Designing a nanobody against a RelE/ParE family toxin

A tryptophan on a helix near the start of the chain marks this site on the target, a type II toxin-antitoxin system RelE/ParE family toxin. Around it lie basic side chains, other aromatic rings and a pair of glutamates. All structures and binding outcomes described here come from computation, not experiment.

Target sequence: MRIFKNAWFERFARKQKIRDEMLREAVRRAERGLIDADLGGGVIKQRVARPGQGRAGGYRTLILYCQRHRAFFVYGFAKNQQANISDEEEAAFKKAARHVLKLTDEQLYALILKGQFSEVEHDGETVS

Starting binder: EVQLVESGGGLVQAGGFLRLSCELRGSTSSTYPYAWFRQAPGKEREFVAGMLTDNLYIEFVKGRFTISRDNAKSTVYLQMSSLKPEDTAIYFCARGGDRGGWSSASGYDYWGRGTQVTVSS

Predicted structure:
């Protein structure tokens, strides 16, 4: 399983102090079938908790998800800012999933070099 | 400093079309969401269309208008067709921040001064 952030989500996560460990945990739950909301079309919603604050005060994220292959974090919001995504937003994310989940390794690498995606490292590959 | 400059508004007959332009000055990053909102007299601003202009090709539209961006010109467009008198409003271009709410005015940090669109019967 490979995990990515788009550039917008990288800034969102950085500002909200959402660490890569929290993203890996959200994806591990999805891989086990523990998905907070499956919107269809390869789009899922997952809560991301902050350490020490629990999941009740956490963030909601949208992930373009292909089980056992790739997960792309592309949107997030705090519970107090937005109760749920709109129908227009949901349709847009489903359209994006149809294209993003079909990216070849070469296409994805090119987008990473342009700074449009970044990869979340695995625990075993994270060395300080 | 981020600055958004709308143009292309005016008077148009019902059934007509119009393309609004939003020139992006200062920060030109394509990784921010951009949107069009409109405000008729005595009403609150309402979402029209938005997009994240990067690799995701995310666009979301309420109604029959379309949004696009030309990165080389640092310009976001709103293509309006089949215009009706009820589309008469000031149209605003906006750039979002790093906190969701992409189809809500509260998700947007920078706003243009707006351009008037008037649709006559």
């Amino acid at each position: 399983m490979r995990i990515f952030k788009n550039a917008w989500f990288e800034r969102f996560a950085r500002k909200q102090k959402i660490r890569d460990e929290m993203l890996r945990e959200a994806v591990r739950r999805a891989e086990r079938g523990l998905i907070d909301a499956d919107l269809g079309g390869g789009v899922i919603k997952q809560r991301v908790a902050r350490p020490g604050q629990g999941r009740a005060g956490g963030y909601r994220t949208l992930i373009l998800y292909c089980q056992r292959h790739r997960a792309f974090f592309v949107y997030g919001f705090a519970k107090n800012q937005q109760a749920n995504i709109s129908d227009e937003e949901e349709a847009a994310f489903k359209k994006a999933a149809r294209h993003v989940l079909k990216l070849t390794d070469e296409q994805l690498y090119a987008l990473i070099l342009k700074g449009q995606f970044s990869e979340v490292e695995h625990d075993g590959e994270t060395v300080s | 400093e981020v600055q958004l400059v709308e143009s292309g508004g005016g008077l148009v007959q019902a059934g007509g079309f119009l393309r609004l332009s939003c020139e992006l000055r200062g920060s030109t990053s394509s990784t921010y969401p951009y949107a069009w909102f409109r405000q008729a007299p005595g009403k609150e601003r309402e979402f029209v269309a938005g997009m994240l202009t990067d690799n995701l090709y995310i666009e979301f539209v309420k109604g029959r208008f379309t949004i696009s961006r030309d990165n080389a010109k640092s310009t976001v467009y709103l293509q309006m067709s089949s215009l009706k008198p009820e589309d008469t409003a000031i149209y605003f271009c906006a750039r979002g921040g790093d906190r969701g709410g992409w189809s809500s005015a509260s998700g947007y940090d920078y706003w243009g001064r707006g351009t008037q669109v008037t649709v006559s019967s």

Residues are numbered sequentially along each chain, not by an antibody scheme. Mutations are always in the binder, and each variant is made from and compared with the incumbent, the best design so far.

Q: Binder N55, in CDR2, rests against target L111. What does N55L do?

A: It is predicted to bind better and becomes the incumbent. Leucine reaches both target L111 and F117, a nonpolar patch that probably suits it better than an amide. Binder Y57 also gains packing and a hydrogen bond with target K95.

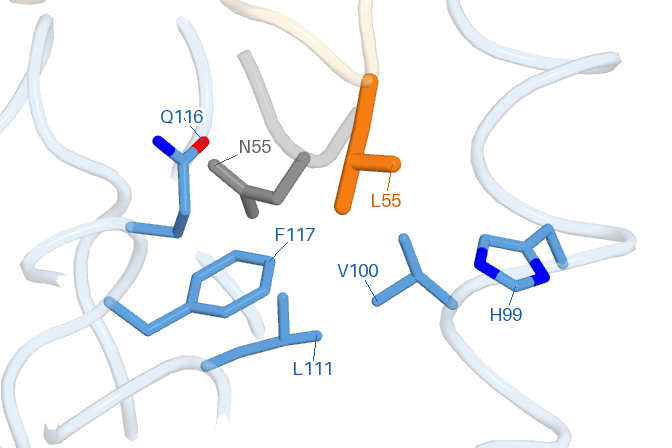
N55L near target V100, L111 and F117, with the old side chain gray, the new one orange and target residues blue. Only one of the repeated predictions is pictured each time, with dashes for its possible hydrogen bonds; only those that persist from model to model count as bonds in the text.

Q: In CDR3, R99 only grazes target W8 and Y75. How does R99H fare?

A: It is predicted to be tolerated, with no real gain, and is not kept. Histidine merely brushes target Q81, suggesting that neither side chain contributes much.

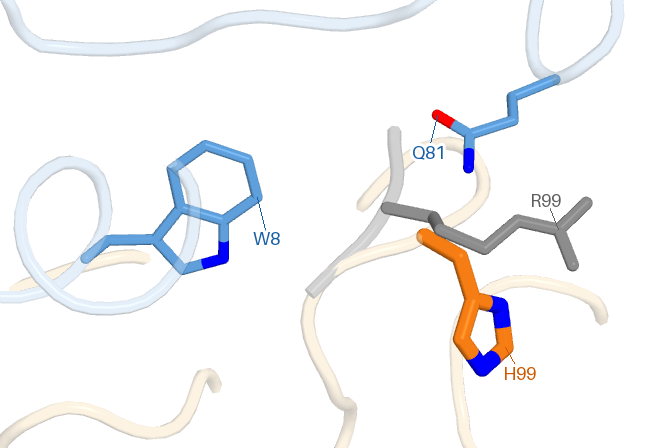
R99H with target W8 and Q81.

Q: CDR3 residue W102 lies against target Y75, E89, A92 and F93 and hydrogen-bonds to E89. What follows from W102Y?

A: The variant is predicted to bind far worse. Of those partners, tyrosine keeps only Y75, so its smaller ring apparently cannot span the same surface.

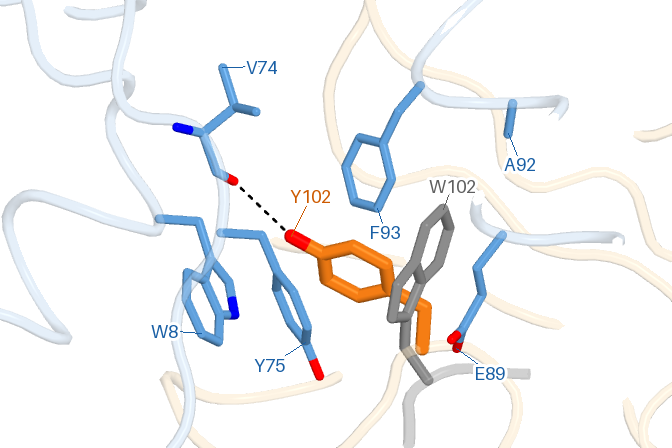
W102Y among target Y75, E89, A92 and F93.

Q: I58 in CDR2 contacts target E88 and E89, while the backbone of G101 in CDR3 hydrogen-bonds to target Y75 and Q82. What about I58N with G101Y?

A: This pair is computed to be strongly unfavorable. Both new residues make only marginal contact. Lost nonpolar packing or a ring crowding the loop could be responsible.

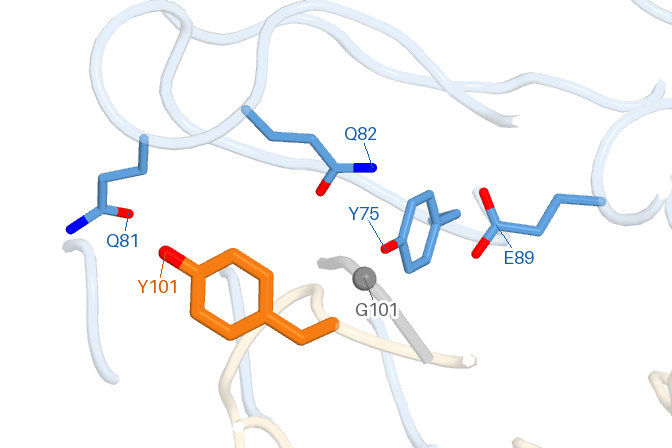
G101Y beside target Y75, Q81 and Q82.

Q: In CDR3, the G97 backbone hydrogen-bonds to target W8, and G100 skims target Y75, G76 and Q82. What do G97A and G100L do together?

A: They are predicted to be damaging. The bond to target W8 disappears, and although the L100 backbone bonds to target Y75, binder G101 loses both its hydrogen bonds. Replacing two flexible glycines may reshape the loop.

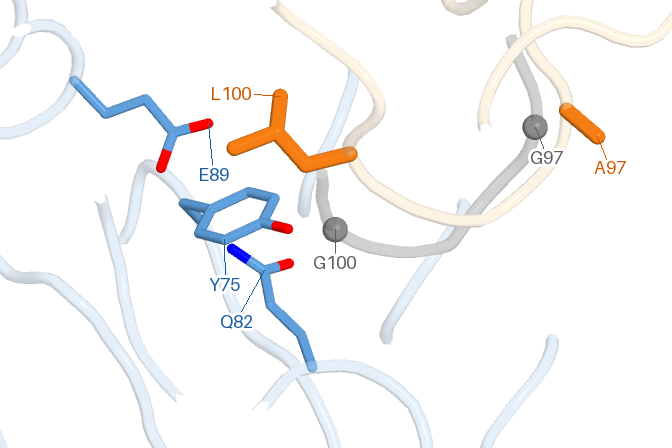
G100L and G97A with target Y75, Q82 and E89.

Q: D98 in CDR3 forms salt bridges with target R11 and K15, and G101 bonds to target Y75 and Q82. How does D98Q with G101N compare?

A: Worse binding is predicted. Binder N101 preserves the backbone bonds, while Q98 trades the salt bridges for packing against target R11 and F12, perhaps too little to repay the lost charge attraction.

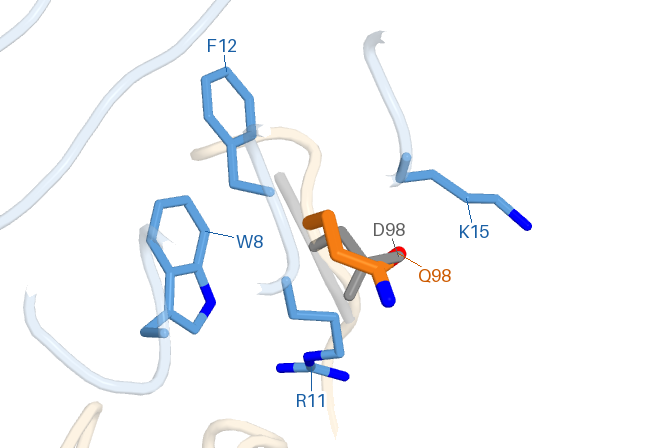
D98Q near target R11, F12 and K15.

Q: Y57 in CDR2 leans on and hydrogen-bonds to target K95, whereas S104 in CDR3 has no stable partner. What happens with Y57T and S104I?

A: The combination is computed to be unfavorable. Binder I104 gains contact with target E89, but T57 scarcely reaches target K95, and binder D98 loses its bridge to target K15. These losses plausibly outweigh the gain.

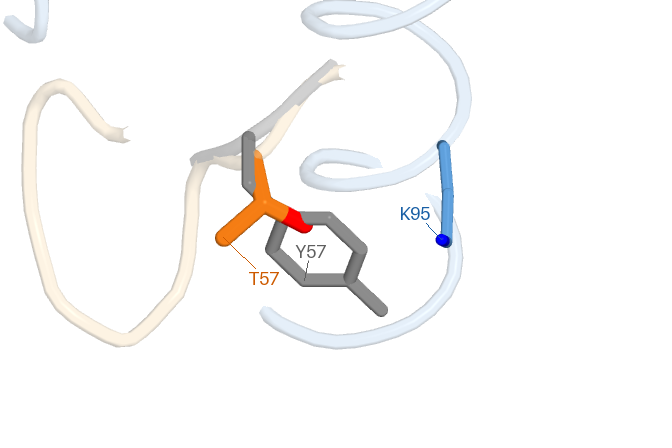
Y57T beside target K95.

Q: T31 in CDR1 touches target A7 and hydrogen-bonds to target R11. What if T31V is combined with Y57V, which replaces the partner of target K95?

A: This variant is predicted to bind worse. Binder V31 sits against target A7 and R11 without hydrogen bonds, and V57 only grazes target A92. Removing two bonding hydroxyls is a likely cost.

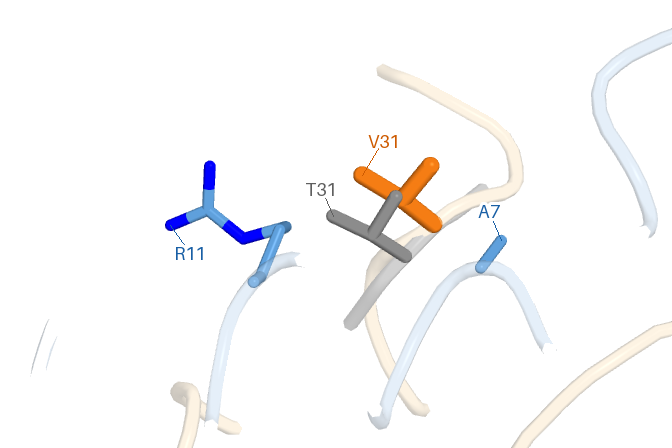
T31V with target A7 and R11.

Q: D98 pairs with target R11 and K15, and G100 lightly touches target Y75, G76 and Q82. What is the effect of D98N plus G100L?

A: The computed effect is unfavorable. Neither new residue makes firm contact, and the salt bridges vanish, as do the backbone bonds of binder G101. Lost charge and a displaced loop may both contribute.

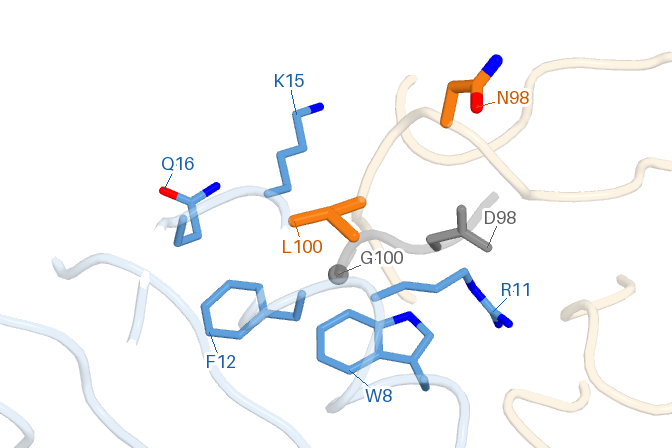
D98N and G100L near target W8, R11 and K15, with the old binder superimposed on the new pose.

Q: G101 meets target Y75 and Q82 through its backbone. What does G101I do alone?

A: It is predicted to be damaging. Both backbone bonds go, and binder S103 loses hold of target S86 and E89. A branched side chain probably fits this stretch of loop poorly.

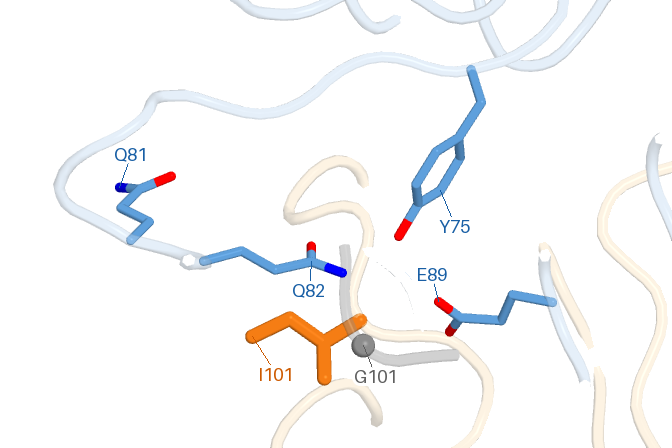
G101I among target Y75, Q82 and E89.

Q: How does R99K fare, given the arginine's faint contact with target W8 and Y75?

A: The mutation is computed to be about neutral, and the incumbent stays. Lysine finds no lasting partner. Binder G101 loses its backbone bonds here too, so their loss alone seems insufficient to explain other outcomes.

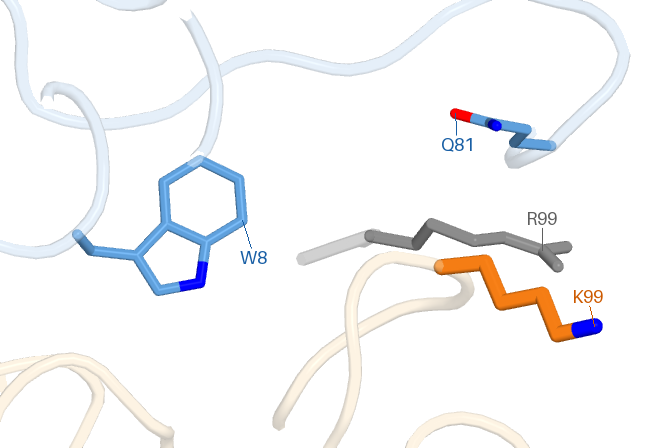
R99K with target W8 and Q81.

Q: What about G101Q, a polar replacement for the glycine that bonds to target Y75 and Q82?

A: It is predicted to bind worse. Glutamine keeps the bond to target Y75 and swaps Q82 for Q81, while binder D54 loses target Q116 and other contacts form elsewhere. These mixed changes offer no clear explanation.

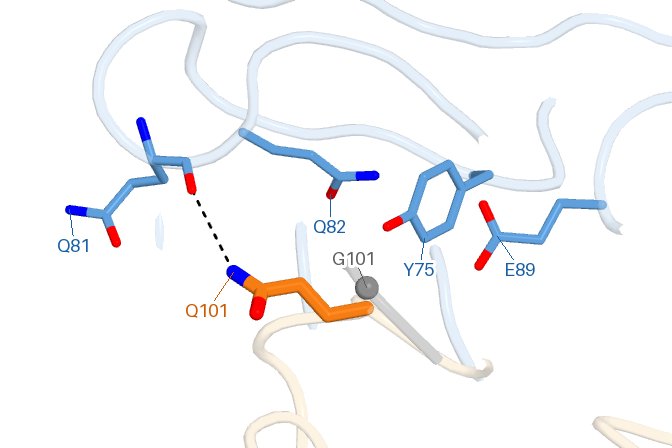
G101Q beside target Y75, Q81 and Q82.

Q: Y32 in CDR1 and Y57 contact and hydrogen-bond to target R11 and K95, respectively. What comes of Y32F with Y57M?

A: Together they are computed to be unfavorable. Binder F32 still lies against target R11, but M57 only brushes target A92. Both hydrogen bonds are gone, which may account for the decline.

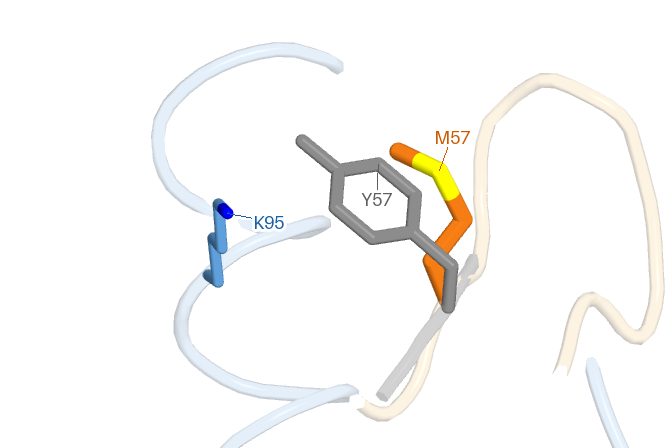
Y57M beside target K95.

Q: D98 bridges to target R11 and K15, and W102 covers target Y75, E89, A92 and F93. What do D98W and W102V do together?

A: They are predicted to be advantageous, and both enter the incumbent. Binder W98 lies against target W8, R11 and F12, while V102 retains only target Y75. Binder Y57 also slips off target K95. An indole among aromatic rings and an arginine plausibly repays the losses, though neither mutation is tested alone.

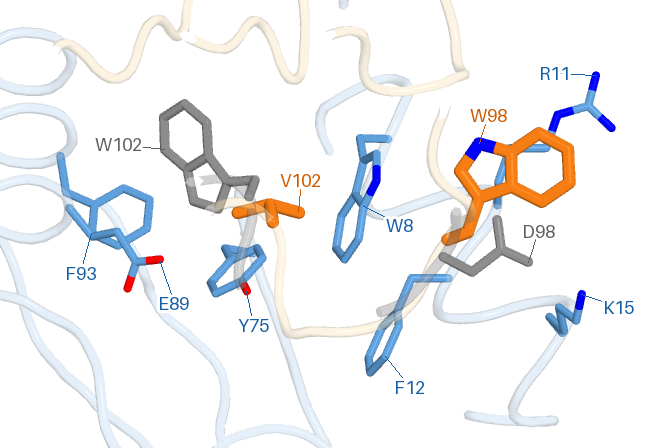
D98W and W102V with target W8, R11, F12, Y75 and F93.

Q: T31 now only skims target A7, W8 and R11, while W98 contacts target W8, R11 and F12. How does T31Y with the reversal W98D compare?

A: Far worse binding is predicted. Binder Y31 meets target R11, and D98 touches target K15 without regaining salt bridges. Having tryptophan at neither 98 nor 102 is a likely cause, although T31Y may share the blame.

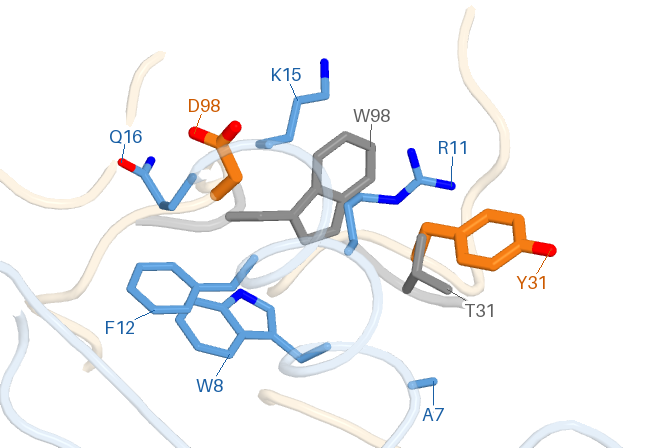
W98D and T31Y near target W8, R11, F12 and K15.

Q: Y57 now just grazes target A92, and the G100 backbone hydrogen-bonds to target Q81. What happens with Y57T and G100S?

A: The pair is computed to be favorable and is carried forward. Binder S100 contacts target F77 and hydrogen-bonds to Q81, while T57 stays peripheral. Binder D54 gains a backbone bond to target Q116, though some packing fades, including that of binder W98 on target F12. Serine may fit where leucine does not, and the tyrosine probably has less to lose by now, but the two effects cannot be separated.

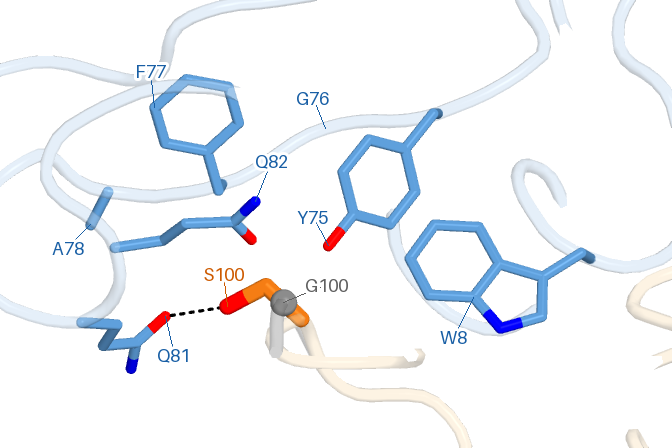
G100S among target Y75, F77, Q81 and Q82.

The best design overall carries N55L, Y57T, D98W, G100S and W102V. It is predicted to bind far better than the starting nanobody, and its interface is modelled with confidence.

Final binder: EVQLVESGGGLVQAGGFLRLSCELRGSTSSTYPYAWFRQAPGKEREFVAGMLTDLLTIEFVKGRFTISRDNAKSTVYLQMSSLKPEDTAIYFCARGGWRSGVSSASGYDYWGRGTQVTVSS

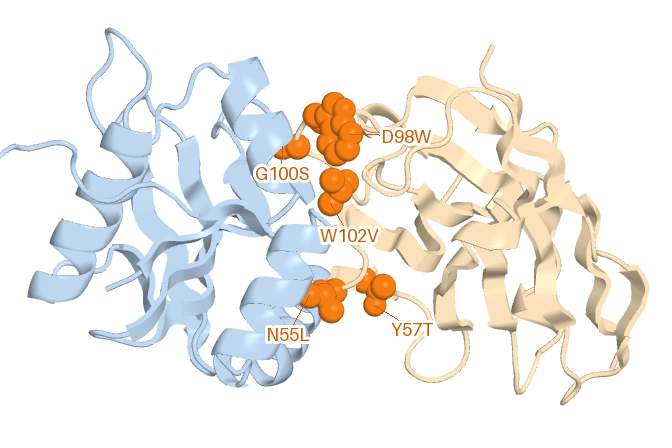
The final complex, with the target pale blue, the binder pale orange and side chains that differ from the start as orange spheres.

The predictions favor a binder that surrounds target W8, here with P33, L52, T53, W98 and V102. They favor a tryptophan in CDR3, either at 102 or, with valine there, at 98, where it also meets target R11. Leucine at binder 55 suits target L111 and F117, while the nonpolar binder residues L56, I58 and F60 cover the target helix from E88 to F93.

Small residues appear to suit the middle of CDR3: serine at 100 for target F77 and Q81, glycine at 101 for target Y75 and Q82, and serine at 103 for target E89. Binder position 99 accepts histidine or lysine without benefit. The predictions argue against replacing G101 or removing the loop's tryptophan without supplying another. Less firmly, because the evidence comes from paired mutations, they also disfavor leucine at 100, asparagine at 58, and removing hydroxyls at 31, 32 or 57 while those residues still hydrogen-bond to the target.